# Sequential redesign of a helical minibinder against a *Williamsia* anti-anti-sigma factor

The target is an anti-anti-sigma factor from *Williamsia*, possibly one domain of the full protein.

Target sequence: MTSDLLPTNADSRQTASFHPAKWAFSVSVDAVTDRHALVRVHGDVDMLTSPRLLACINDAIVGYSEVTVDLSDVNFFSCAAAEIILAAYTRRPEGFRILAPSRAARRVLDLFENDRLFYDIGLESRP

Starting binder, a 91-residue minibinder: SFKERKFAFLMILNRILGSMIRLEFEGITEEGLKKVREDVEKLIESYPEITTKEVEENLRFALEEFAKKEPDKAYAALKALLRVYFIVKKQ

Here is the predicted structure of the unmutated complex.
């Protein structure tokens, strides 16, 4: 009596769209408290995906006095993404911050520095 | 239509800017530069009514500095291209 069937890989189900799982775009809003929303962003933020990011950030700003956008799982951060972040900051300079942008994302945000808009965005990760 | 051409221009330019900055931090490879160069040539060849001489000059200068592994010298050109992105988008 032999039983050679081992549990094996069935890890391709997330590729139904033929994108690697880490490149799939998603955005969600979590209530940290009744006054603080955490917007979690995953994947690539470009002109195709940024409308969903914008909608999510707008909803968070309307519903909460404190909004944090967690960029730690963003793989590609374009000028379309930076536009959304900086417009949200400009509209709500108090109570809006970003968390864990990559060095590349910070570089893109820095490109806006000389546009006569002052941005005080928390570019440092919080422990 | 012009709206469709404008959107395509903005998509390609947005990809160029993001890709160049990604190359800066992940490593400037010949394969990565080739892909960006292809996008640059597409803007110049396919969208000449939007890709002015100044835009072309900034695109080629940024590519040249990245090819020489001197991306910091391209930063002013990248800023100029970002301004073009917003100018065209507002049109």
């Amino acid at each position: 009596m032999t039983s050679d069937l081992l549990p094996t890989n069935a890890d391709s189900r997330q590729t139904a769209s033929f994108h690697p799982a880490k490149w799939a775009f998603s955005v969600s809003v979590d209530a940290v408290t009744d006054r603080h929303a955490l917007v979690r962003v995953h994947g690539d933020v470009d002109m195709l995906t940024s409308p969903r990011l914008l909608a999510c950030i707008n909803d968070a700003i309307v519903g909460y006095s404190e909004v944090t956008v967690d960029l730690s799982d963003v793989n590609f951060f374009s000028c379309a993404a930076a536009e959304i972040i900086l417009a949200a900051y400009t509209r709500r300079p108090e109570g809006f911050r970003i968390l864990a942008p990559s060095r590349a994302a910070r570089r893109v945000l820095d490109l806006f520095e000389n546009d006569r808009l002052f941005y005080d965005i928390g570019l440092e990760s919080r422990p | 239509s012009f709206k469709e051409r404008k959107f395509a221009f903005l998509m390609i330019l947005n990809r160029i800017l993001g890709s160049m900055i990604r190359l800066e931090f992940e490593g400037i490879t010949e394969e990565g530069l080739k892909k960006v160069r292809e996008d640059v040539e597409k803007l110049i060849e396919s969208y000449p009514e939007i890709t002015t001489k100044e835009v072309e000059e900034n695109l080629r200068f940024a590519l040249e500095e990245f090819a020489k592994k001197e991306p910091d010298k391209a930063y002013a050109a990248l800023k100029a291209l970002l301004r073009v992105y917003f100018i065209v988008k507002k049109q």

All structures and binding effects described here are computed predictions; none has been measured.

1. The first variant carries four swaps in the binder: leucine 10 to glutamate in helix 1, and tyrosine 75 to leucine, tyrosine 85 to lysine and phenylalanine 86 to leucine in helix 4. In the starting design, Leu10 rests against the target's Met47. Tyr75 covers the target's Arg107 and Leu111 and hydrogen-bonds to the backbone of Asp110, Tyr85 lies against Cys79, and Phe86 touches Glu83 and Phe112. Predicted affinity decreases, so the starting design remains the current lead. The model gives no reliable pose for the variant, so its new contacts cannot be read. One plausible cost is the charge that Glu10 would bring to the nonpolar Met47, but the four swaps cannot be separated.

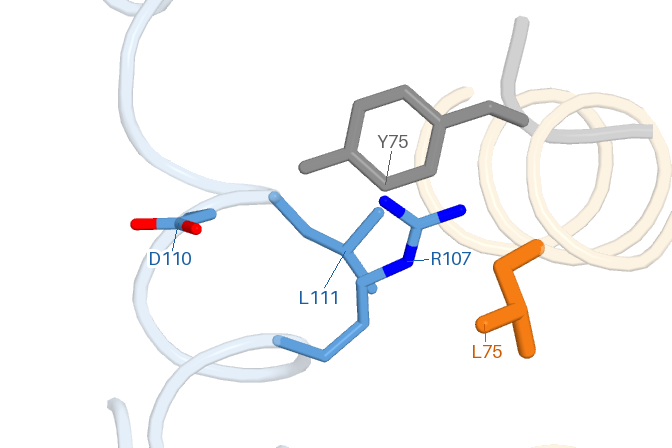
Close-up of tyrosine 75 to leucine, with the old side chain in gray, the new one in orange and the target's Arg107, Asp110 and Leu111 in blue, the variant being laid onto the earlier design's pose. Each close-up shows one of several predicted models, with close polar atoms joined by dashes; the text follows the consensus of the predictions, so the two can differ.

2. This variant pairs leucine 10 to isoleucine with phenylalanine 25 to glutamine, both in helix 1 of the binder. Leu10 again starts against the target's Met47, while the ring of Phe25 lies over Arg103, Ala104 and Arg107 on a target helix. The combination is disfavored by the calculation, and the current lead stands. No trustworthy placement is available for either new side chain. Glutamine is polar and lacks an aromatic ring, so it probably covers this patch less well than phenylalanine. The contribution of Ile10 remains unknown.

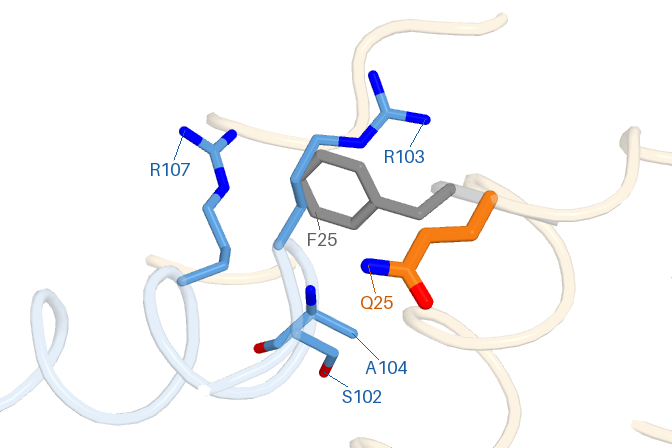
Close-up of phenylalanine 25 to glutamine near the target's Ser102, Arg103, Ala104 and Arg107, with the variant laid onto the earlier design's pose.

3. Four swaps are made together: phenylalanine 7 to arginine in helix 1, and leucine 78 to tryptophan, arginine 83 to tyrosine and phenylalanine 86 to arginine in helix 4. Phe7 sits on the target's Met47, and Leu78 only grazes Leu111. Arg83 forms a salt bridge with the target's Asp115, and Phe86 contacts Glu83 and Phe112. The set is computed to be unfavorable and is not carried forward. Its predicted pose is too uncertain to show what the new residues touch. Tyrosine at 83 has no positive charge to pair with Asp115, which may account for part of the loss.

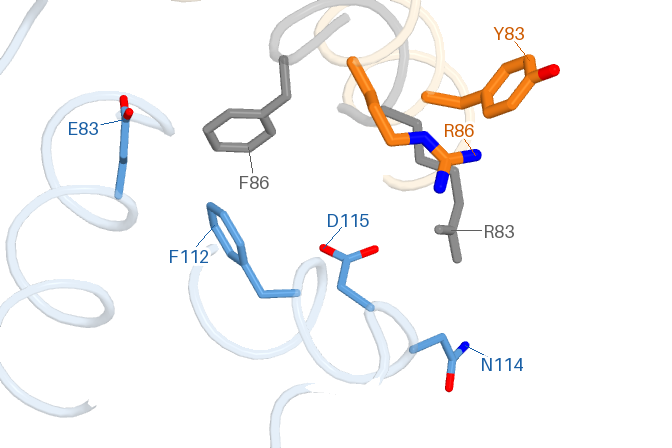
Close-up of phenylalanine 86 to arginine and arginine 83 to tyrosine near the target's Glu83, Phe112, Asn114 and Asp115, with the variant laid onto the earlier design's pose.

4. Here serine 19 becomes threonine and isoleucine 21 becomes valine in helix 1, while arginine 83 becomes isoleucine and phenylalanine 86 becomes proline in helix 4. Ser19 makes slight contact with the target's Phe76. Ile21 nestles against Ala104, Arg107 and Val108, Arg83 pairs with Asp115, and Phe86 meets Glu83 and Phe112. Predicted affinity decreases, leaving the lead unchanged. The new interface is not resolved with confidence. Proline disfavors helical structure, so Pro86 may disturb helix 4, though the other three swaps could also contribute.

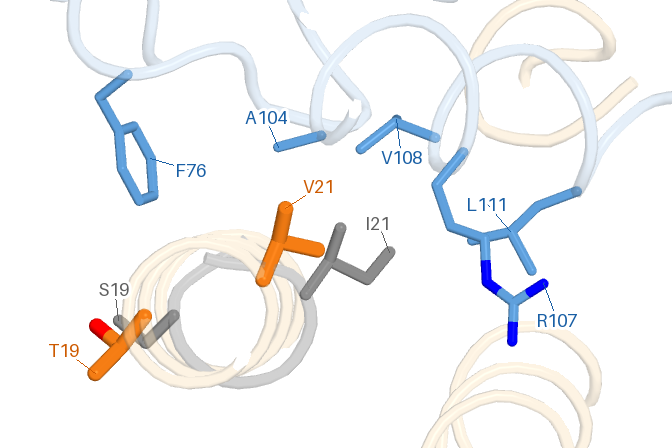
Close-up of isoleucine 21 to valine and serine 19 to threonine near the target's Phe76, Ala104, Arg107, Val108 and Leu111, with the variant laid onto the earlier design's pose.

5. The next variant combines glutamate 24 to isoleucine in helix 1 with tyrosine 75 to phenylalanine in helix 4. Both original residues engage the target's Arg107: Glu24 through a salt bridge, and Tyr75 through its ring, which also touches Leu111 while the side chain hydrogen-bonds to the backbone of Asp110. The pair is disfavored by the calculation, and neither swap is kept. The modelled complex is not dependable enough to list replacement contacts. Isoleucine cannot supply the negative charge that Glu24 offers Arg107, a likely but unisolated source of the decrease.

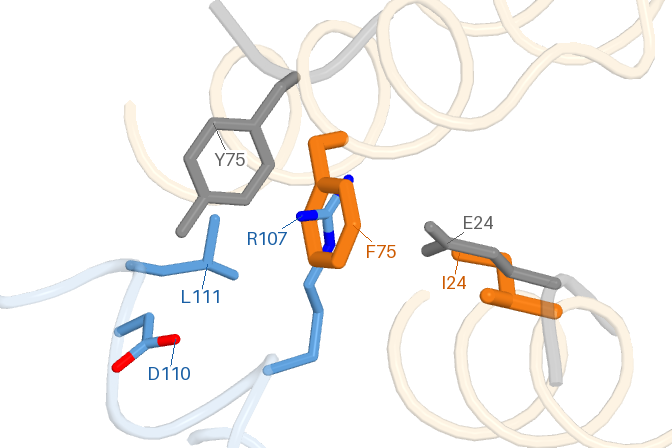
Close-up of tyrosine 75 to phenylalanine and glutamate 24 to isoleucine near the target's Arg107, Asp110 and Leu111, with the variant laid onto the earlier design's pose.

6. Asparagine 14 to threonine in helix 1 is joined by lysine 79 to leucine in helix 4. Asn14 is richly connected in the lead: it touches the target's Met47 and Cys79, and hydrogen-bonds to Ser78 and to the backbone of Cys79 and Ala80. Lys79 lies along Leu111. The double swap is computed to be unfavorable, and the lead does not change. Confidence in the new pose is low, so the fate of the hydrogen bonds is unclear. Threonine lacks asparagine's amide group and may not reproduce that polar network, although Leu79 could also be responsible.

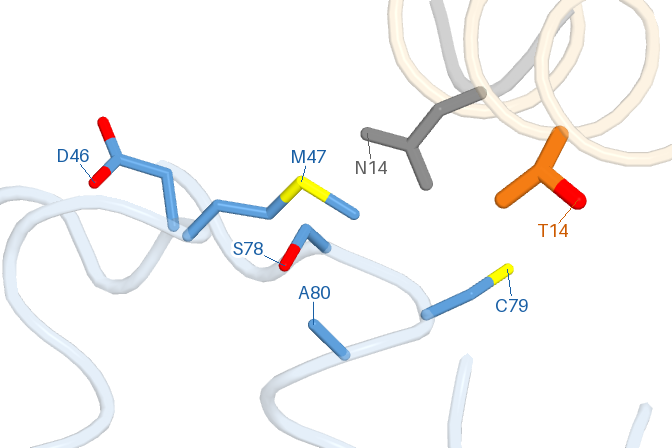
Close-up of asparagine 14 to threonine near the target's Asp46, Met47, Ser78, Cys79 and Ala80.

7. Both swaps in this variant fall in helix 4: proline 71 to lysine and lysine 79 to threonine. Pro71 makes marginal contact with the target's Arg107, and Lys79 rests on Leu111. Predicted affinity increases by a large margin, and the variant becomes the current lead. Lys71 has no steady partner on the target, and Thr79 keeps only light contact with Leu111. The binder shifts in its pose: Phe7 gains contact with Leu48, Met11 with Asp46, and Asn14 with Ser78. Asn14 meanwhile loses its contact with Met47 and its hydrogen bonds to Ser78 and the backbone of Ala80. These mixed changes do not explain the size of the gain, nor which swap drives it.

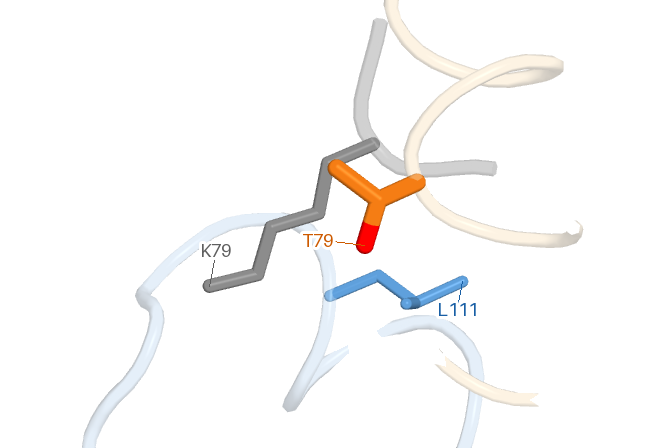
Close-up of lysine 79 to threonine near the target's Leu111, with the old binder laid onto the new pose.

8. Two helix 1 residues change next: leucine 17 to phenylalanine and glutamate 24 to lysine. Leu17 lightly touches the target's Cys79, Val108 and Leu111, while Glu24 forms its salt bridge with Arg107. The result is a large predicted decrease in affinity, so the lead from the previous paragraph is retained. The variant's pose is too poorly defined to assign contacts. Lys24 would place a positive charge where Glu24 had faced the positive Arg107, and repulsion is a reasonable suspect. The larger ring at position 17 is not tested separately.

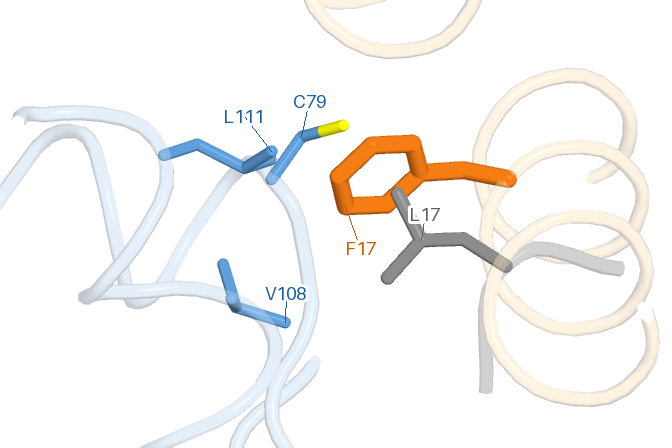
Close-up of leucine 17 to phenylalanine near the target's Cys79, Val108 and Leu111.

9. This variant has leucine 10 to alanine and arginine 22 to histidine in helix 1, with phenylalanine 86 to lysine and lysine 89 to proline in helix 4. Leu10 contacts the target's Met47, and Arg22 has no steady partner. Phe86 touches Glu83 and Phe112, and Lys89 forms a salt bridge with Glu83. The combination is strongly disfavored by the calculation and goes no further. The model leaves the new contacts unsettled. Proline at 89 cannot provide the charge that pairs with Glu83, which may matter, but the result belongs to all four swaps.

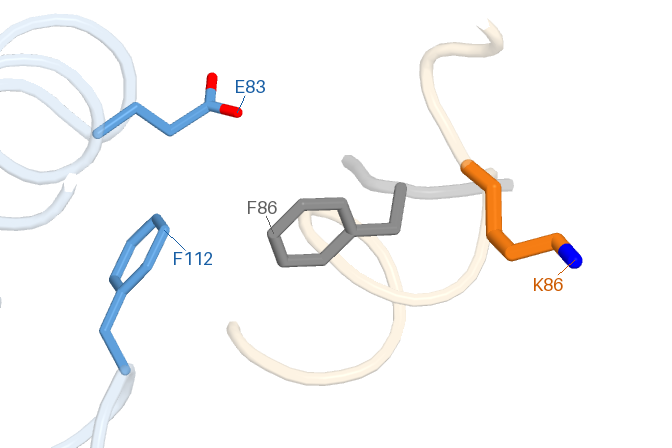
Close-up of phenylalanine 86 to lysine near the target's Glu83 and Phe112, with the variant laid onto the earlier design's pose.

10. Arginine 15 to tyrosine and arginine 22 to isoleucine in helix 1 accompany leucine 78 to methionine and tyrosine 85 to lysine in helix 4. In the current lead, Arg15 brushes the target's Phe76 and Arg22 remains without a steady contact. Leu78 covers Arg107 and Leu111, while Tyr85 touches Cys79 and Glu83 and hydrogen-bonds to Glu83. Predicted affinity decreases greatly, and the lead is unchanged. No firm contacts can be assigned to the replacements. Lysine lacks the aromatic surface that Tyr85 lays on Cys79, one possible cost among several.

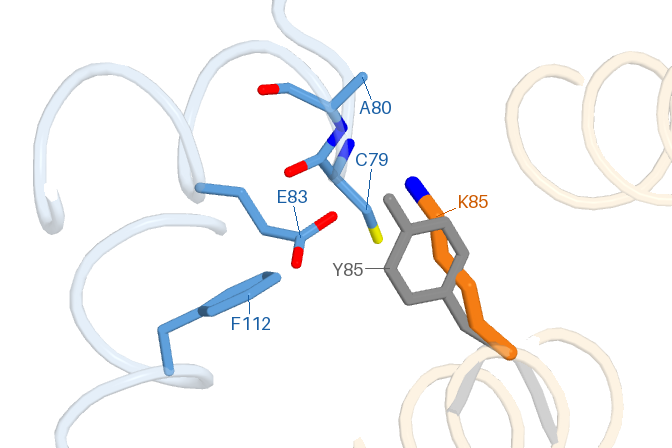
Close-up of tyrosine 85 to lysine near the target's Cys79, Ala80, Glu83 and Phe112, with the variant laid onto the earlier design's pose.

11. A smaller set follows: arginine 15 to histidine in helix 1 and leucine 78 to valine in helix 4. Arg15 has its slight contact with the target's Phe76, and Leu78 sits against Arg107 and Leu111. This pair is computed to be highly unfavorable, so the lead stays in place. Its binding pose is again uncertain. Valine is smaller than leucine and may cover Arg107 and Leu111 less fully, but His15 could equally contribute.

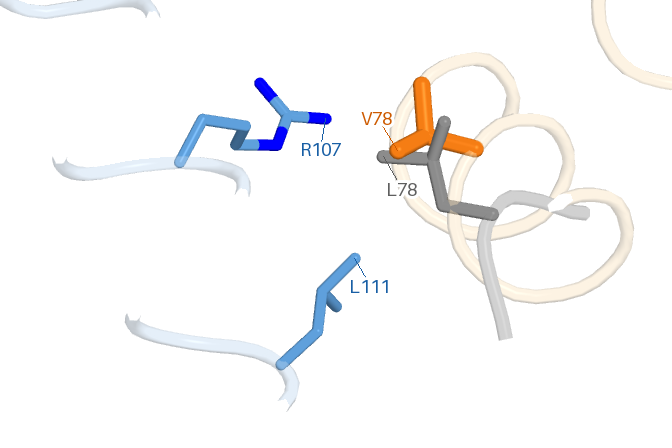
Close-up of leucine 78 to valine near the target's Arg107 and Leu111.

12. The next variant combines arginine 22 to leucine in helix 1 with tyrosine 75 to tryptophan in helix 4. Arg22 has no steady target contact, and in the current lead Tyr75 rests on Leu111 alone. Predicted affinity is essentially unchanged, and the lead is kept. Leu22 still finds no partner. Trp75 reaches Arg107, Asp110, Leu111 and Asn114 on the target, while the binder's Phe25 gains contact with Ala104. The contacts alone do not show why this broader coverage brings no predicted benefit.

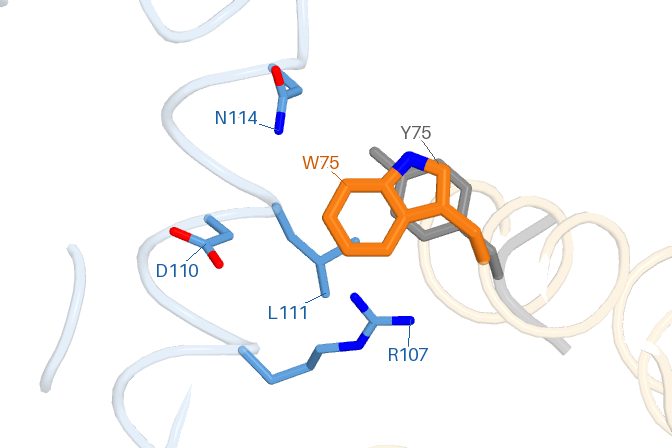
Close-up of tyrosine 75 to tryptophan near the target's Arg107, Asp110, Leu111 and Asn114.

13. Two arginines in helix 1 are replaced: arginine 5 by lysine and arginine 22 by glutamate. Neither original side chain has a steady contact with the target. Predicted affinity increases, and both swaps enter the new current lead. Lys5 still touches nothing consistently, whereas Glu22 forms a salt bridge with the target's Arg103. The binder's unchanged Glu26 also pairs with Arg103, and Tyr75 gains contact with Asn114. The likely reason is that a negative charge at 22 suits the positive Arg103, though the two swaps are not tested apart.

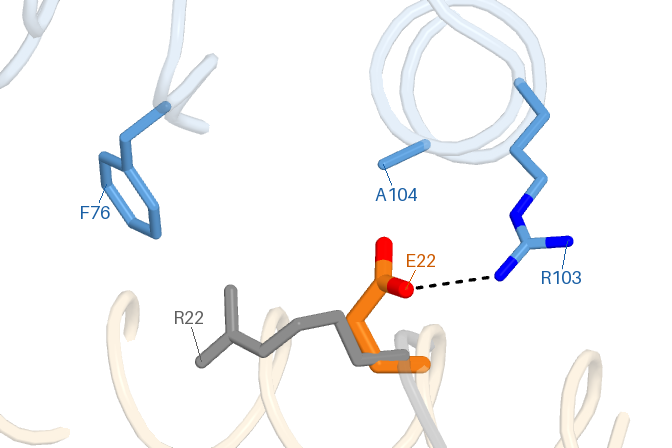
Close-up of arginine 22 to glutamate near the target's Phe76, Arg103 and Ala104.

14. Glutamate 22 returns to arginine, and phenylalanine 25 also becomes arginine, both in helix 1. Glu22 holds its salt bridge with the target's Arg103, and Phe25 lies on Arg103 and Arg107. The variant is strongly disfavored by the calculation, leaving the lead as it was. Arg22 has no steady partner, while Arg25 still touches Arg103 but sets a like charge beside it. Elsewhere in the binder, Ile21 loses Ala104, Glu26 loses its pairing with Arg103, and Tyr75 loses Asn114. Repulsion between positive charges probably contributes to the decrease.

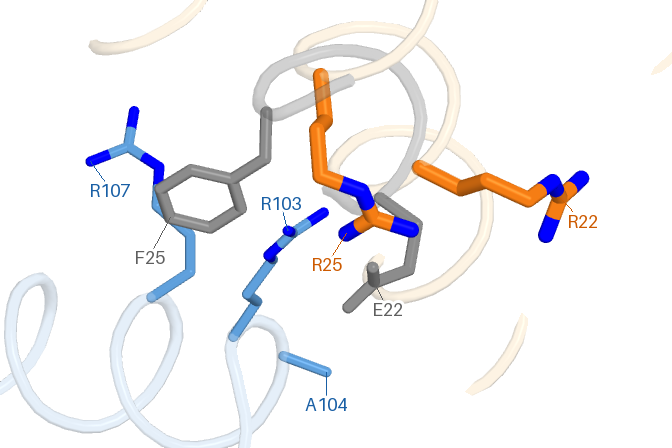
Close-up of phenylalanine 25 to arginine and glutamate 22 to arginine near the target's Arg103, Ala104 and Arg107.

15. Methionine 11 to valine and phenylalanine 25 to glutamate, again in helix 1, make up this variant. Met11 reaches the target's Asp46, Met47 and Leu48, and Phe25 covers Arg103 and Arg107. Predicted affinity decreases by a large margin, and neither swap is adopted. Val11 retains only Met47. Glu25 touches Arg103 and forms a salt bridge with it, but Glu22 and Glu26 both lose theirs. The binder's Leu82 gains contact with Cys79. One new charge pair in place of two is a plausible part of the cost, alongside the reduced contact at position 11.

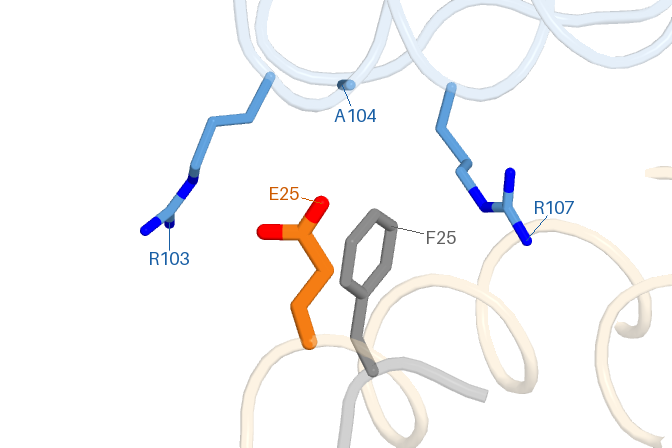
Close-up of phenylalanine 25 to glutamate near the target's Arg103, Ala104 and Arg107.

16. The last variant brings together isoleucine 12 to lysine in helix 1 and three swaps in helix 4: leucine 78 to methionine, threonine 79 to lysine and phenylalanine 86 to glutamine. Ile12 has no steady target contact, Leu78 rests on Leu111, Thr79 only skims Leu111 and Asp115, and Phe86 touches Glu83 and Phe112. The set is computed to be favorable, and all four swaps are carried forward. Met78 contacts Arg107 and Leu111. Lys79 touches Leu111, hydrogen-bonds to its backbone and forms a salt bridge with Glu113, while Lys12 and Gln86 have no steady partners. Leu17 gains Leu111, and Tyr75 regains Arg107 and its hydrogen bond to the backbone of Asp110. Ile21 loses Ala104 and Tyr75 loses Asn114. The opposite charges of Lys79 and Glu113 offer a likely reason for some of the gain.

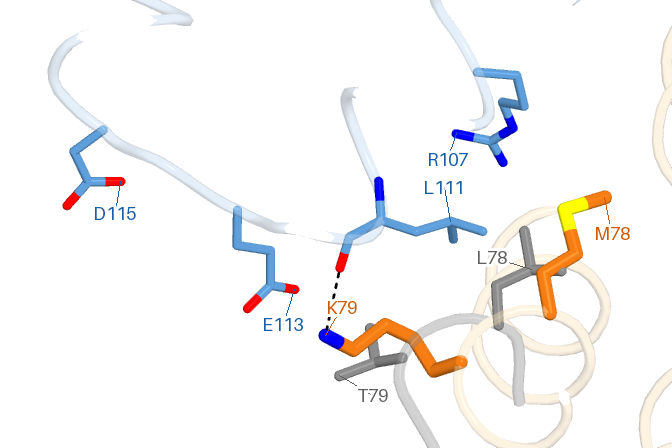
Close-up of leucine 78 to methionine and threonine 79 to lysine near the target's Arg107, Leu111, Glu113 and Asp115.

This last lead is the best design overall, with a predicted affinity far above that of the starting binder.

Final binder: SFKEKKFAFLMKLNRILGSMIELEFEGITEEGLKKVREDVEKLIESYPEITTKEVEENLRFALEEFAKKEKDKAYAAMKALLRVYQIVKKQ

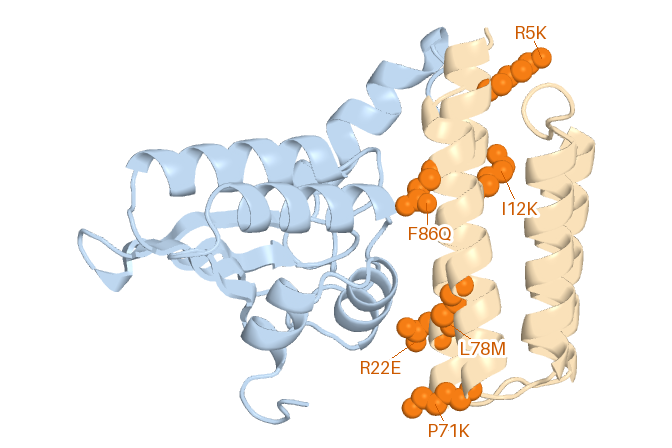
The whole final complex, with the target in pale blue, the binder in pale orange and the side chains that differ from the start shown as orange spheres.

Taken together, the predictions favor a binder that presents two helices with distinct duties. In helix 1, Phe7, Leu10 and Met11 form a nonpolar surface for the target's Met47, with Phe7 and Met11 also reaching Leu48. Every variant that changes one of them is predicted to bind less well, though always alongside other swaps. Asn14 supplies polar contact near Ser78 and Cys79, and its one replacement, threonine, is also confounded.

Farther along helix 1, the target's Arg103 and Arg107 call for negative charge and an aromatic ring. Glu22 and Glu26 pair with Arg103, Glu24 pairs with Arg107, and Phe25 lies against Arg103. Glutamine, arginine and glutamate at position 25 all appear in variants with lower predicted affinity, so polarity or charge of either sign seems a poor substitute for the ring there. Positive charge at position 24 is also best avoided.

In helix 4, an aromatic residue suits position 75: tryptophan holds predicted affinity level, while leucine and phenylalanine appear only in weaker combinations. Tyrosine has the added ability to hydrogen-bond to the backbone of Asp110. Tyr85 serves Cys79 and Glu83, and Lys89 complements the charge of Glu83. Position 78 favors a flexible nonpolar side chain over Arg107 and Leu111, but methionine occurs in both a poor and a good combination, so its own effect is unsettled. Position 79 accepts threonine or lysine in improved variants, with lysine adding a charge partner for Glu113.

Position 86 is a caution against judging by contact alone. Leucine, arginine, proline and lysine there all accompany predicted losses, yet glutamine sits in the best design without a steady contact. The safest course, on these predictions, is to preserve the nonpolar and aromatic anchors, match acids to the target's arginines and lysines to its glutamates, and avoid like charges or proline within the binding helices.